A lysine, set among the tyrosines of a β-strand, stood out in the site studied on a cadherin-like beta sandwich domain-containing protein from the Telluria group. A nanobody directed at this site was altered in successive rounds, each made on the running best and compared with it. Nothing was measured, and both the structures and the outcomes were computational predictions.

The target sequence was: MTIVNTHYFNVPVRVFELTTPTYKAYYDYPVVNSTYPKSVIVYELTEAPAGVTFGSVEVTPAGAPFVSSIAAGGRLIILADTDSQSTTEKTYQVAITLTTPTGSVRIDPQIINSPIRR

The starting nanobody was: QVQLVESGGGSVQAGGSLRLSCAASGNTRRLTAMGWFRQGPGKEREGVASIGIHSGRTYYTDSVKGRFTISQDNAKNTIYLQMNSLKPEDTAMYFCAGLAGGNSDRLNPILWDYWGRGTQVTVSS

Predicted starting complex, target first:
Amino acid sequence: MTIVNTHYFNVPVRVFELTTPTYKAYYDYPVVNSTYPKSVIVYELTEAPAGVTFGSVEVTPAGAPFVSSIAAGGRLIILADTDSQSTTEKTYQVAITLTTPTGSVRIDPQIINSPIRR
Amino acid sequence: QVQLVESGGGSVQAGGSLRLSCAASGNTRRLTAMGWFRQGPGKEREGVASIGIHSGRTYYTDSVKGRFTISQDNAKNTIYLQMNSLKPEDTAMYFCAGLAGGNSDRLNPILWDYWGRGTQVTVSS
Repeated sequence: MTIVNTHYFNVPVRVFELTTPTYKAYYDYPVVNSTYPKSVIVYELTEAPAGVTFGSVEVTPAGAPFVSSIAAGGRLIILADTDSQSTTEKTYQVAITLTTPTGSVRIDPQIINSPIRR
Repeated sequence: QVQLVESGGGSVQAGGSLRLSCAASGNTRRLTAMGWFRQGPGKEREGVASIGIHSGRTYYTDSVKGRFTISQDNAKNTIYLQMNSLKPEDTAMYFCAGLAGGNSDRLNPILWDYWGRGTQVTVSS
């Protein structure tokens, strides 16, 4: 039986409304350094005003080796690294859009650094 | 608590150059970006340039693109603003700012967490 190691990162996200419709987000880990060939990064909305949830997520640049989903009624983003045999270091930006009572709000991206994988 | 100390301001003739520095100290581990803002006489504070400390991504207001360059030295927790081809319209108090999270506008002053005391830049015609 072959056991495959999957590494898990939890990134708590806290969101505050400054003035409508301006939001401030805090990532407990603004940067994740993913040193493992297969990782799952979970963004958890641990504090937010009423009616604010994760609305969408996009990883850039295009073709990034990640599959994403939104779960738990918009309280979680699950981002799975599908692994690559990359010989170069890469930096990915995780762009999160919030759903709010007054519409969608894009916040500054969280960063994933992916060193050379084995 | 983060402390930000600007230096490098002064007076220069139009067309000249200045280089601003901002050193960050204190609890800098949570900083995600640093940037430069300015406030001219009778005007509101406006964003000039910012840089993501980890990503290196830069943002510039339109009026300074091609003339100003933001850069960083992470070993010294320091950012710089190289200002070339200065115009009298660039005259302002220049402030260093630090950001401890994400926000919806990288050049909107209301969203930034830490501020320096400012350094004056004066460009004479």

Residues were numbered sequentially along each chain, not by an antibody scheme. In the starting model, the lysine, target K24, formed a salt bridge with D113 in the binder's CDR3. In the same loop, G102 and N103 made backbone hydrogen bonds to target A25 and D108, respectively, and binder R106 formed a salt bridge with that aspartate. CDR1 and CDR2 rested against target P30 and V31.

In silico, the first substitution, D113→Q in CDR3, lowered the predicted affinity. The aspartate had both paired with target K24 and hydrogen-bonded to target Y26, whereas the variant could not be placed reliably. Glutamine can form hydrogen bonds but has no charge, so the salt bridge probably mattered.

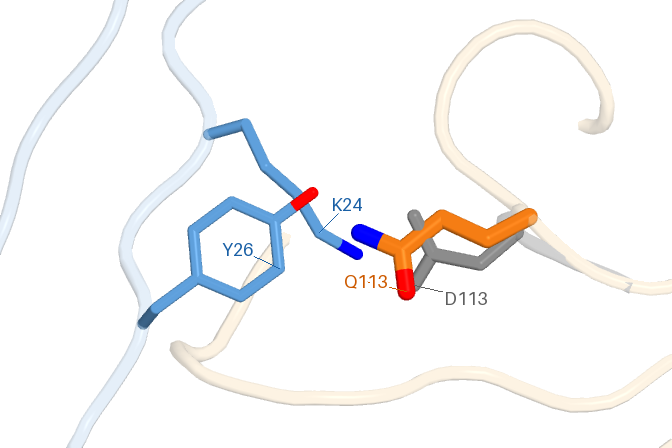
Binder D113→Q overlaid on the earlier pose, with the old side chain in gray, the new one in orange, and target K24 and Y26 in blue. The close-ups each come from a single predicted structure, whose polar contacts are dashed; the text goes by what most predictions agree on, which may be fewer bonds.

For the G101→R variant, also in CDR3, the predicted affinity declined. The glycine had lain lightly against target K24, A25 and Y26, and no dependable pose emerged with arginine. A loop passing so near the strand may have had little room for a side chain.

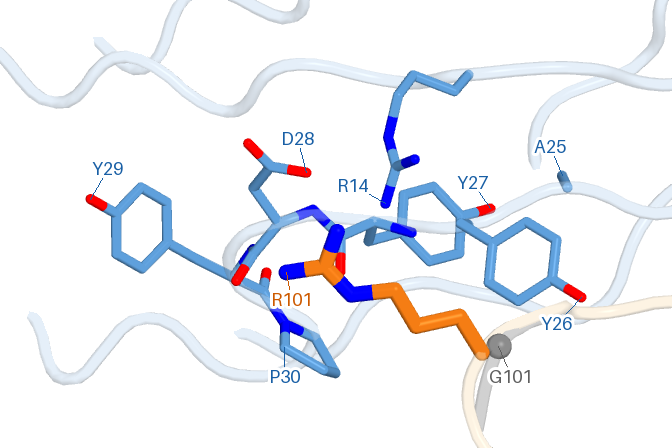
Binder G101→R overlaid on the earlier pose, near target R14 and A25 to P30.

Following L99→M in CDR3, the modelled complex showed improved binding. Leucine had grazed target K24 and D108, and methionine grazed only K24. The new contacts arose elsewhere: binder A100 gained a backbone hydrogen bond to target K24 and packed against Y26, while binder I110 met target L18. The flexible, unbranched methionine may have let the loop settle closer. This variant became the running best.

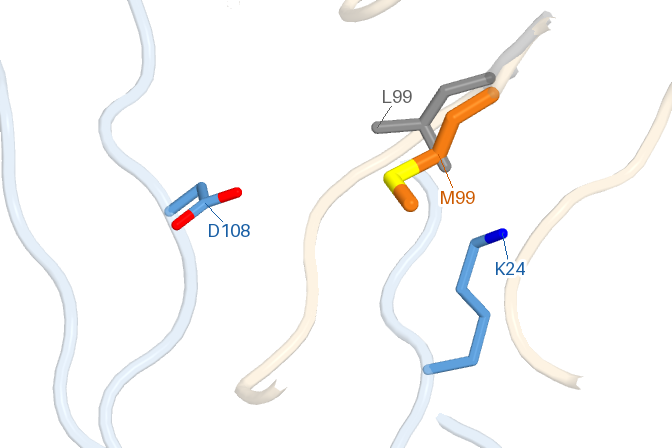
Binder L99→M beside target K24 and D108.

The outcome of G101→Y with G102→K was a large predicted loss of binding. Binder G101 had skirted target A25 to Y27 and G102 had bonded to the A25 backbone, but the variant had no credible placement. Two bulky side chains could have crowded the strand, although their effects were not separable.

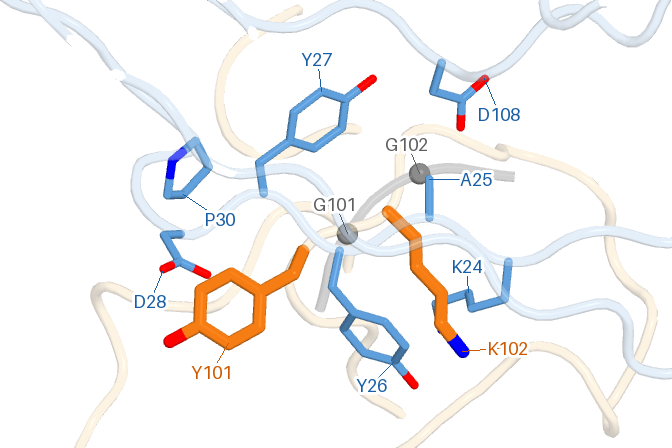
Binder G101→Y and G102→K overlaid on the earlier pose, along target K24 to D28.

When N103→K and S104→R were introduced into CDR3 of the running best, predicted binding declined sharply. Binder N103 had lightly touched target Y23, K24 and R106 to D108, while S104 had brushed target V105 and R106. The variant's position was uncertain. Repulsion from target K24 and R106 was a plausible cause, but neither substitution could be blamed individually.

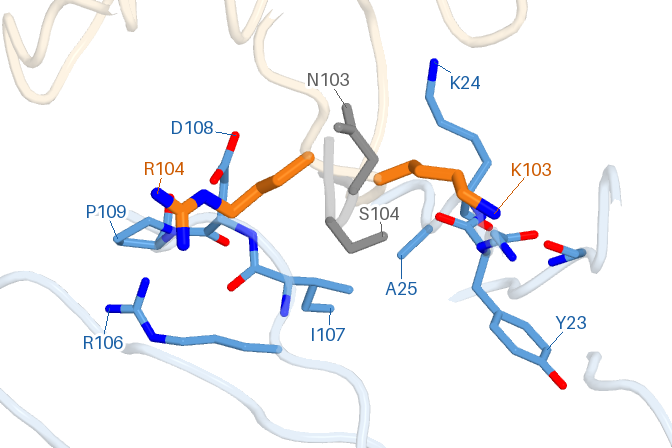
Binder N103→K and S104→R overlaid on the earlier pose, near target Y23, K24, R106 and D108.

The finding for G101→K was that computed binding deteriorated severely. The glycine's light contact with target A25, Y26 and Y27 gave way to an unresolved complex. As with arginine, either size or positive charge could have been responsible.

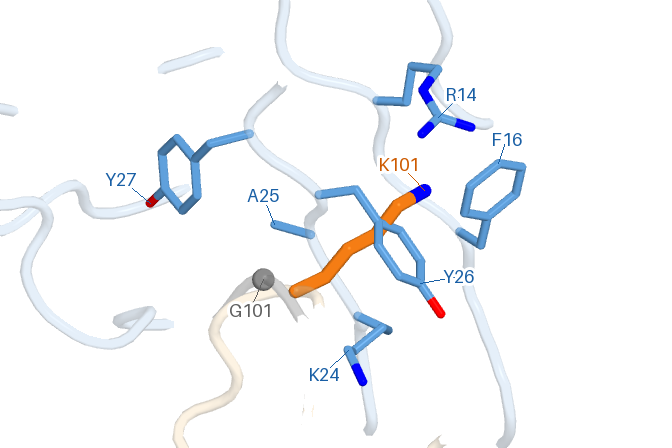
Binder G101→K overlaid on the earlier pose, near target R14, F16 and K24 to Y27.

In silico, S55→R in CDR2 left the expected affinity about the same. Serine had only just reached target Q93 and I111, whereas arginine packed against Q93. The pose shifted, parting binder R57 from the like-charged target R106, but costing the packing of binder R106 on target D108 and of binder L111 on target K24. These changes may have cancelled out, and serine was retained.

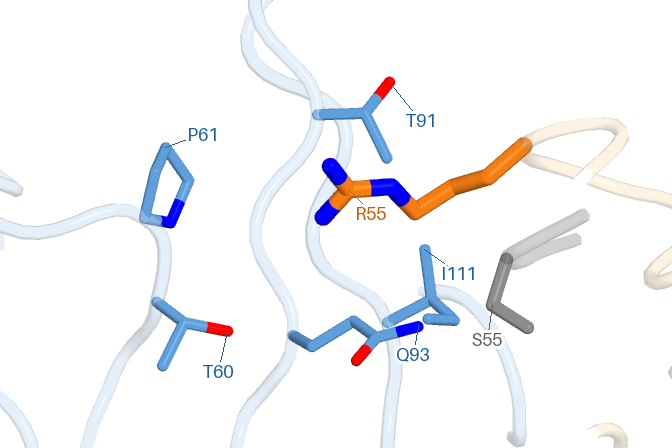
Binder S55→R among target T60, P61, T91, Q93 and I111.

For the variant combining G102→E and N103→I, the modelled affinity fell. Glutamate preserved the backbone bond to target A25, but isoleucine kept only a faint contact with target D108 out of the asparagine's several, and binder I110 no longer packed against target L18. The sparser interface might have explained the decline, which could not be assigned to either substitution.

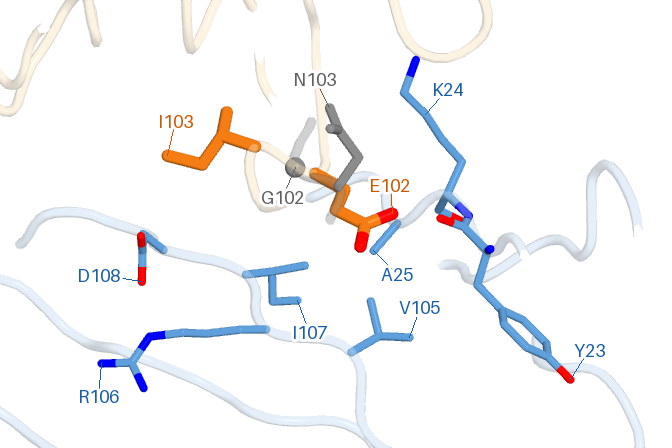
Binder G102→E and N103→I beside target Y23 to A25 and V105 to D108.

Following W112→Y in CDR3, the complex showed essentially unchanged predicted binding. Neither aromatic residue made a lasting contact with the target, consistent with a conservative exchange outside the contact surface. The running best kept its tryptophan.

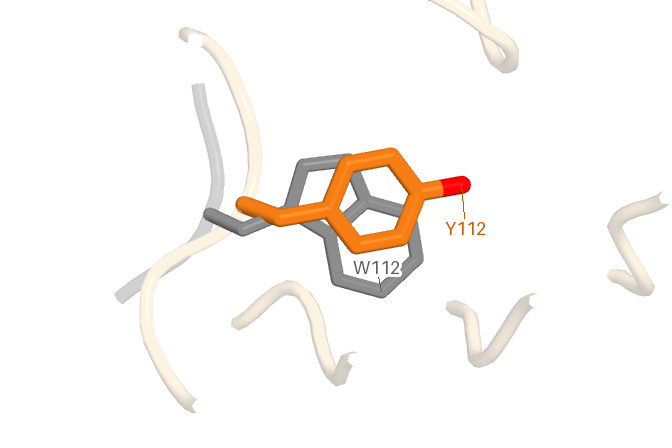
Binder W112→Y, with no target residue near enough to be drawn.

The outcome of W112→D was a large loss of computed binding. The tryptophan had no persistent target contact, so lost contacts did not explain why the variant lacked a reliable pose. Since tyrosine had been tolerated, an aromatic ring here may have supported the conformation of CDR3 itself.

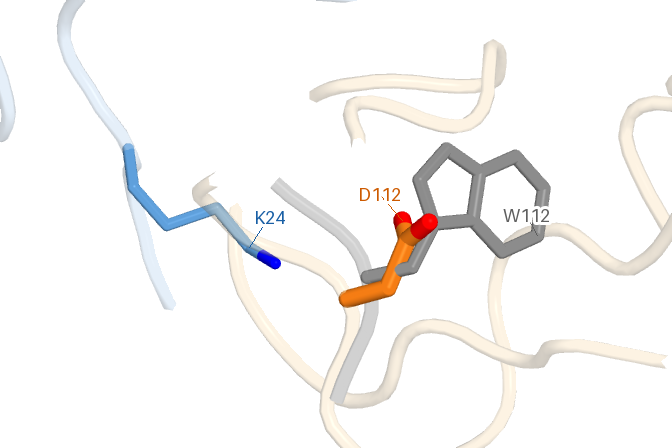
Binder W112→D overlaid on the earlier pose, with target K24.

When L111→D was introduced into CDR3, predicted binding dropped steeply. Leucine had nestled against target L18, T22 and K24 and made a backbone hydrogen bond to the lysine. With aspartate, no convincing complex formed in the model. A short, charged side chain was presumably costly to bury against this largely nonpolar patch, even with a lysine nearby.

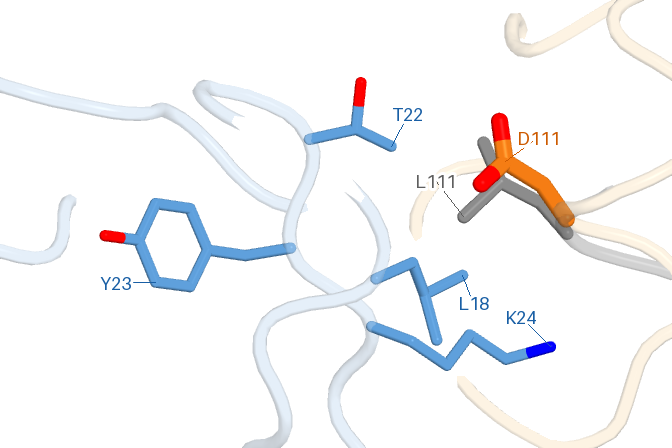
Binder L111→D overlaid on the earlier pose, beside target L18 and T22 to K24.

For N103→V, the conclusion was that predicted binding held steady. In place of the asparagine's glancing contacts, valine packed against target K24 and formed a backbone hydrogen bond with target D108. A β-branched residue suits such strand-like pairing, but the added contacts brought no net advantage, and the substitution was not carried forward.

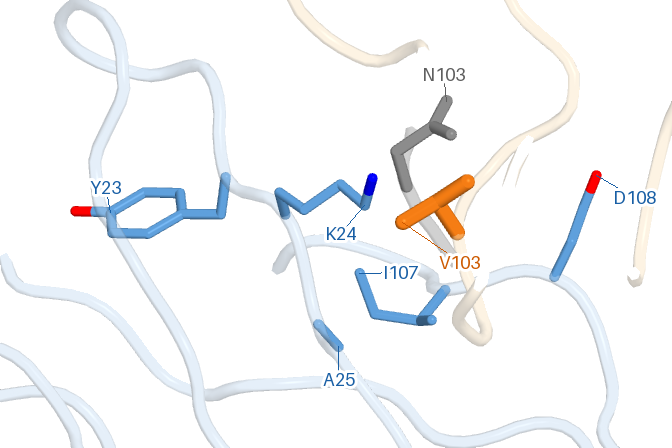
Binder N103→V near target Y23 to A25, I107 and D108.

In silico, G101→D greatly lowered the expected affinity. Where glycine had skimmed target A25 to Y27, aspartate yielded no trustworthy pose. Both signs of charge had now fared badly, which pointed to limited space or to a backbone conformation accessible mainly to glycine.

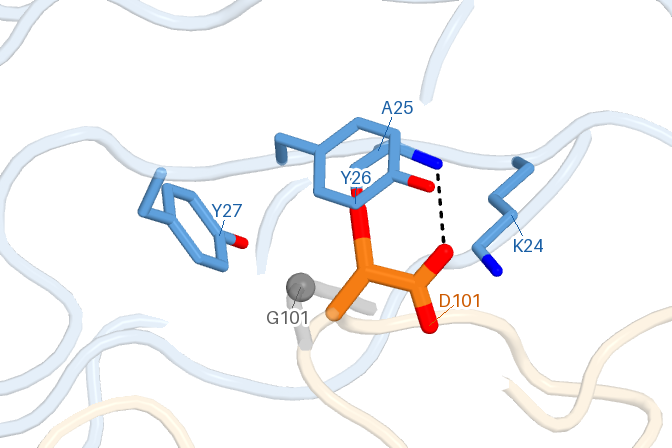
Binder G101→D beside target K24 to Y27.

For the G101→I variant, the predicted affinity declined steeply. The same light contacts with target A25 to Y27 were replaced by an ill-defined arrangement. Isoleucine is uncharged and might have suited the neighbouring tyrosines, so this result strengthened the geometric interpretation.

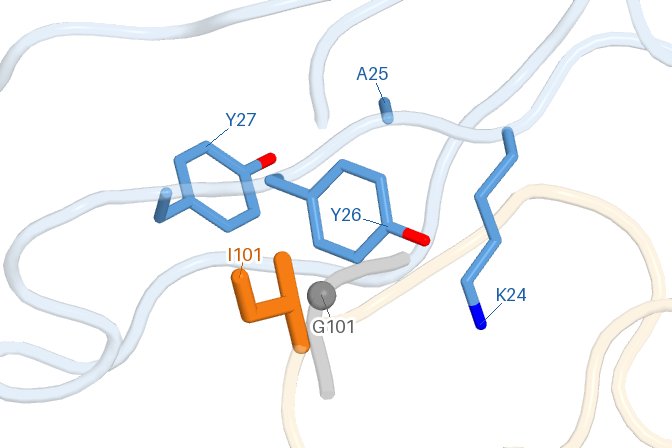
Binder G101→I alongside target K24, A25, Y26 and Y27.

Following T32→I in CDR1 together with G102→D in CDR3, the modelled complex showed greatly improved binding. Isoleucine lay against target P30 as threonine had, offering the ring a more hydrophobic partner. Aspartate kept the backbone bond to target A25, packed against target Y27 and I107, and hydrogen-bonded to Y27 and the backbone of target D108, despite the nearby like charge of that residue.

Elsewhere, binder R57 exchanged its proximity to target R106 for a salt bridge with D108, and binder S55 gained a backbone hydrogen bond to target Q110. Binder H54 lost its packing on target I111, and binder A100 its bond to target K24. The new polar network plausibly outweighed these losses, although neither substitution was tested alone. Both joined M99 in the running best.

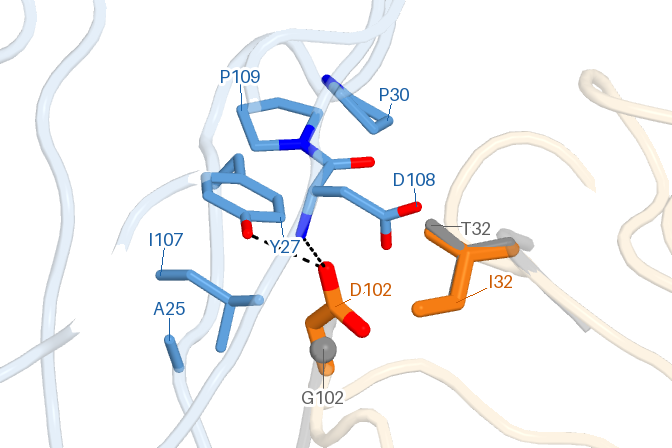
Binder T32→I and G102→D with target A25, Y27, P30 and I107 to P109.

The outcome of G101→I on this new background was a large predicted loss of binding. Glycine had been in slight contact with target K24, A25 and Y26, and the variant again could not be positioned with confidence. The additional contacts next door had apparently not relaxed the need for glycine.

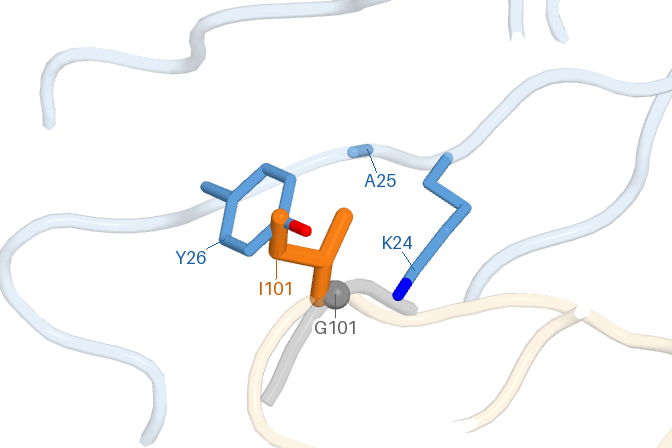
Binder G101→I overlaid on the earlier pose, beside target K24 to Y26.

When D102→E was introduced into the running best, computed binding declined sharply. Glutamate retained the bonds to the backbones of target A25 and D108 and packed more widely, still close to the charge of D108, but lost the hydrogen bond to target Y27. Although binder R106 gained packing on target D108, binder S55 lost its bond to target Q110, and binder S104 lost both backbone pairing and packing with target R106. One extra methylene seemed enough to misplace the carboxylate and disturb the surrounding contacts.

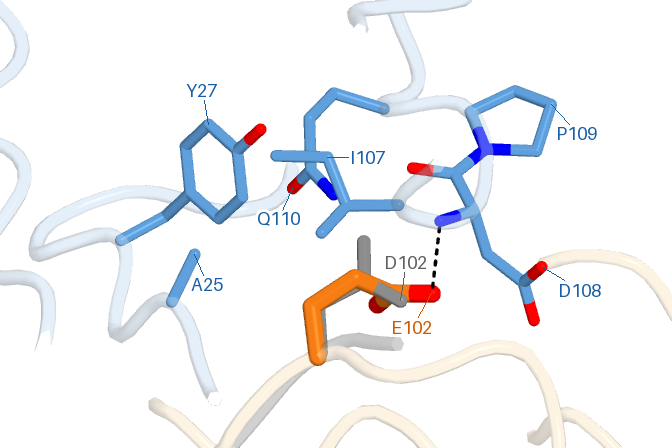
Binder D102→E among target A25, Y27 and I107 to Q110.

The finding for H54→Q in CDR2 with D113→K in CDR3 was that predicted binding deteriorated severely. Histidine had rested on target V31 and aspartate had engaged target K24 and Y26, whereas the variant had no well-defined pose. Setting a lysine opposite K24 was probably unfavourable, in keeping with the first round, but a contribution from H54→Q could not be excluded.

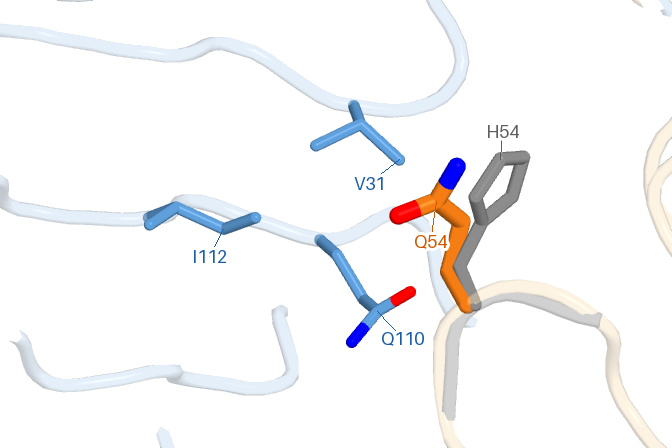
Binder H54→Q overlaid on the earlier pose, near target V31, Q110 and I112.

The best design overall therefore carried T32→I, L99→M and G102→D. It was predicted to bind far better than the starting nanobody, although its interface was modelled with only moderate confidence.

Its sequence was: QVQLVESGGGSVQAGGSLRLSCAASGNTRRLIAMGWFRQGPGKEREGVASIGIHSGRTYYTDSVKGRFTISQDNAKNTIYLQMNSLKPEDTAMYFCAGMAGDNSDRLNPILWDYWGRGTQVTVSS

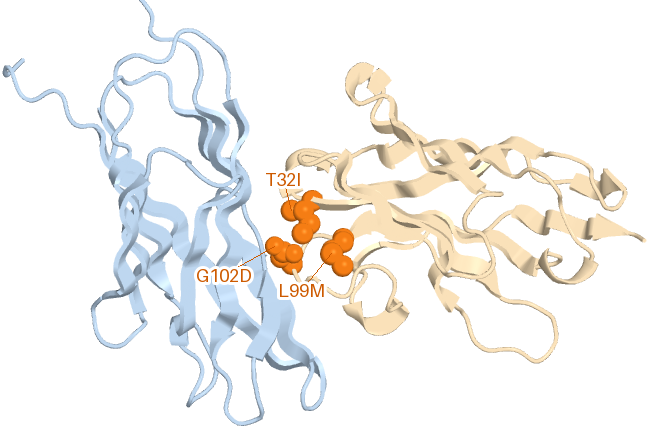
The whole final complex, with the target in pale blue, the binder in pale orange, and the side chains that differ from the start as orange spheres.

Taken together, the predictions favoured a binder whose CDR3 lay closely along the target segments T22 to Y27 and R106 to D108, held in part by backbone hydrogen bonds. In the binder, this called for glycine at 101, a short acidic side chain at 102 to bond with target Y27, a hydrophobic residue such as leucine at 111, and an aspartate at 113 facing target K24 and Y26. Methionine was preferred to leucine at binder position 99, and an aromatic residue to aspartate at 112, both probably through the shape of the loop. Around this core, binder I32 and H54 covered target P30 and V31, and binder R57 and R106 paired with target D108, although their individual contributions were not isolated. Binder positions 55 and 103 accepted arginine and valine, respectively, without benefit. The predictions disfavoured every side chain tried at 101, lengthening the aspartate at 102, placing aspartate at 111 or 112, adding a pair of positive charges at 103 and 104, and removing the negative charge at 113.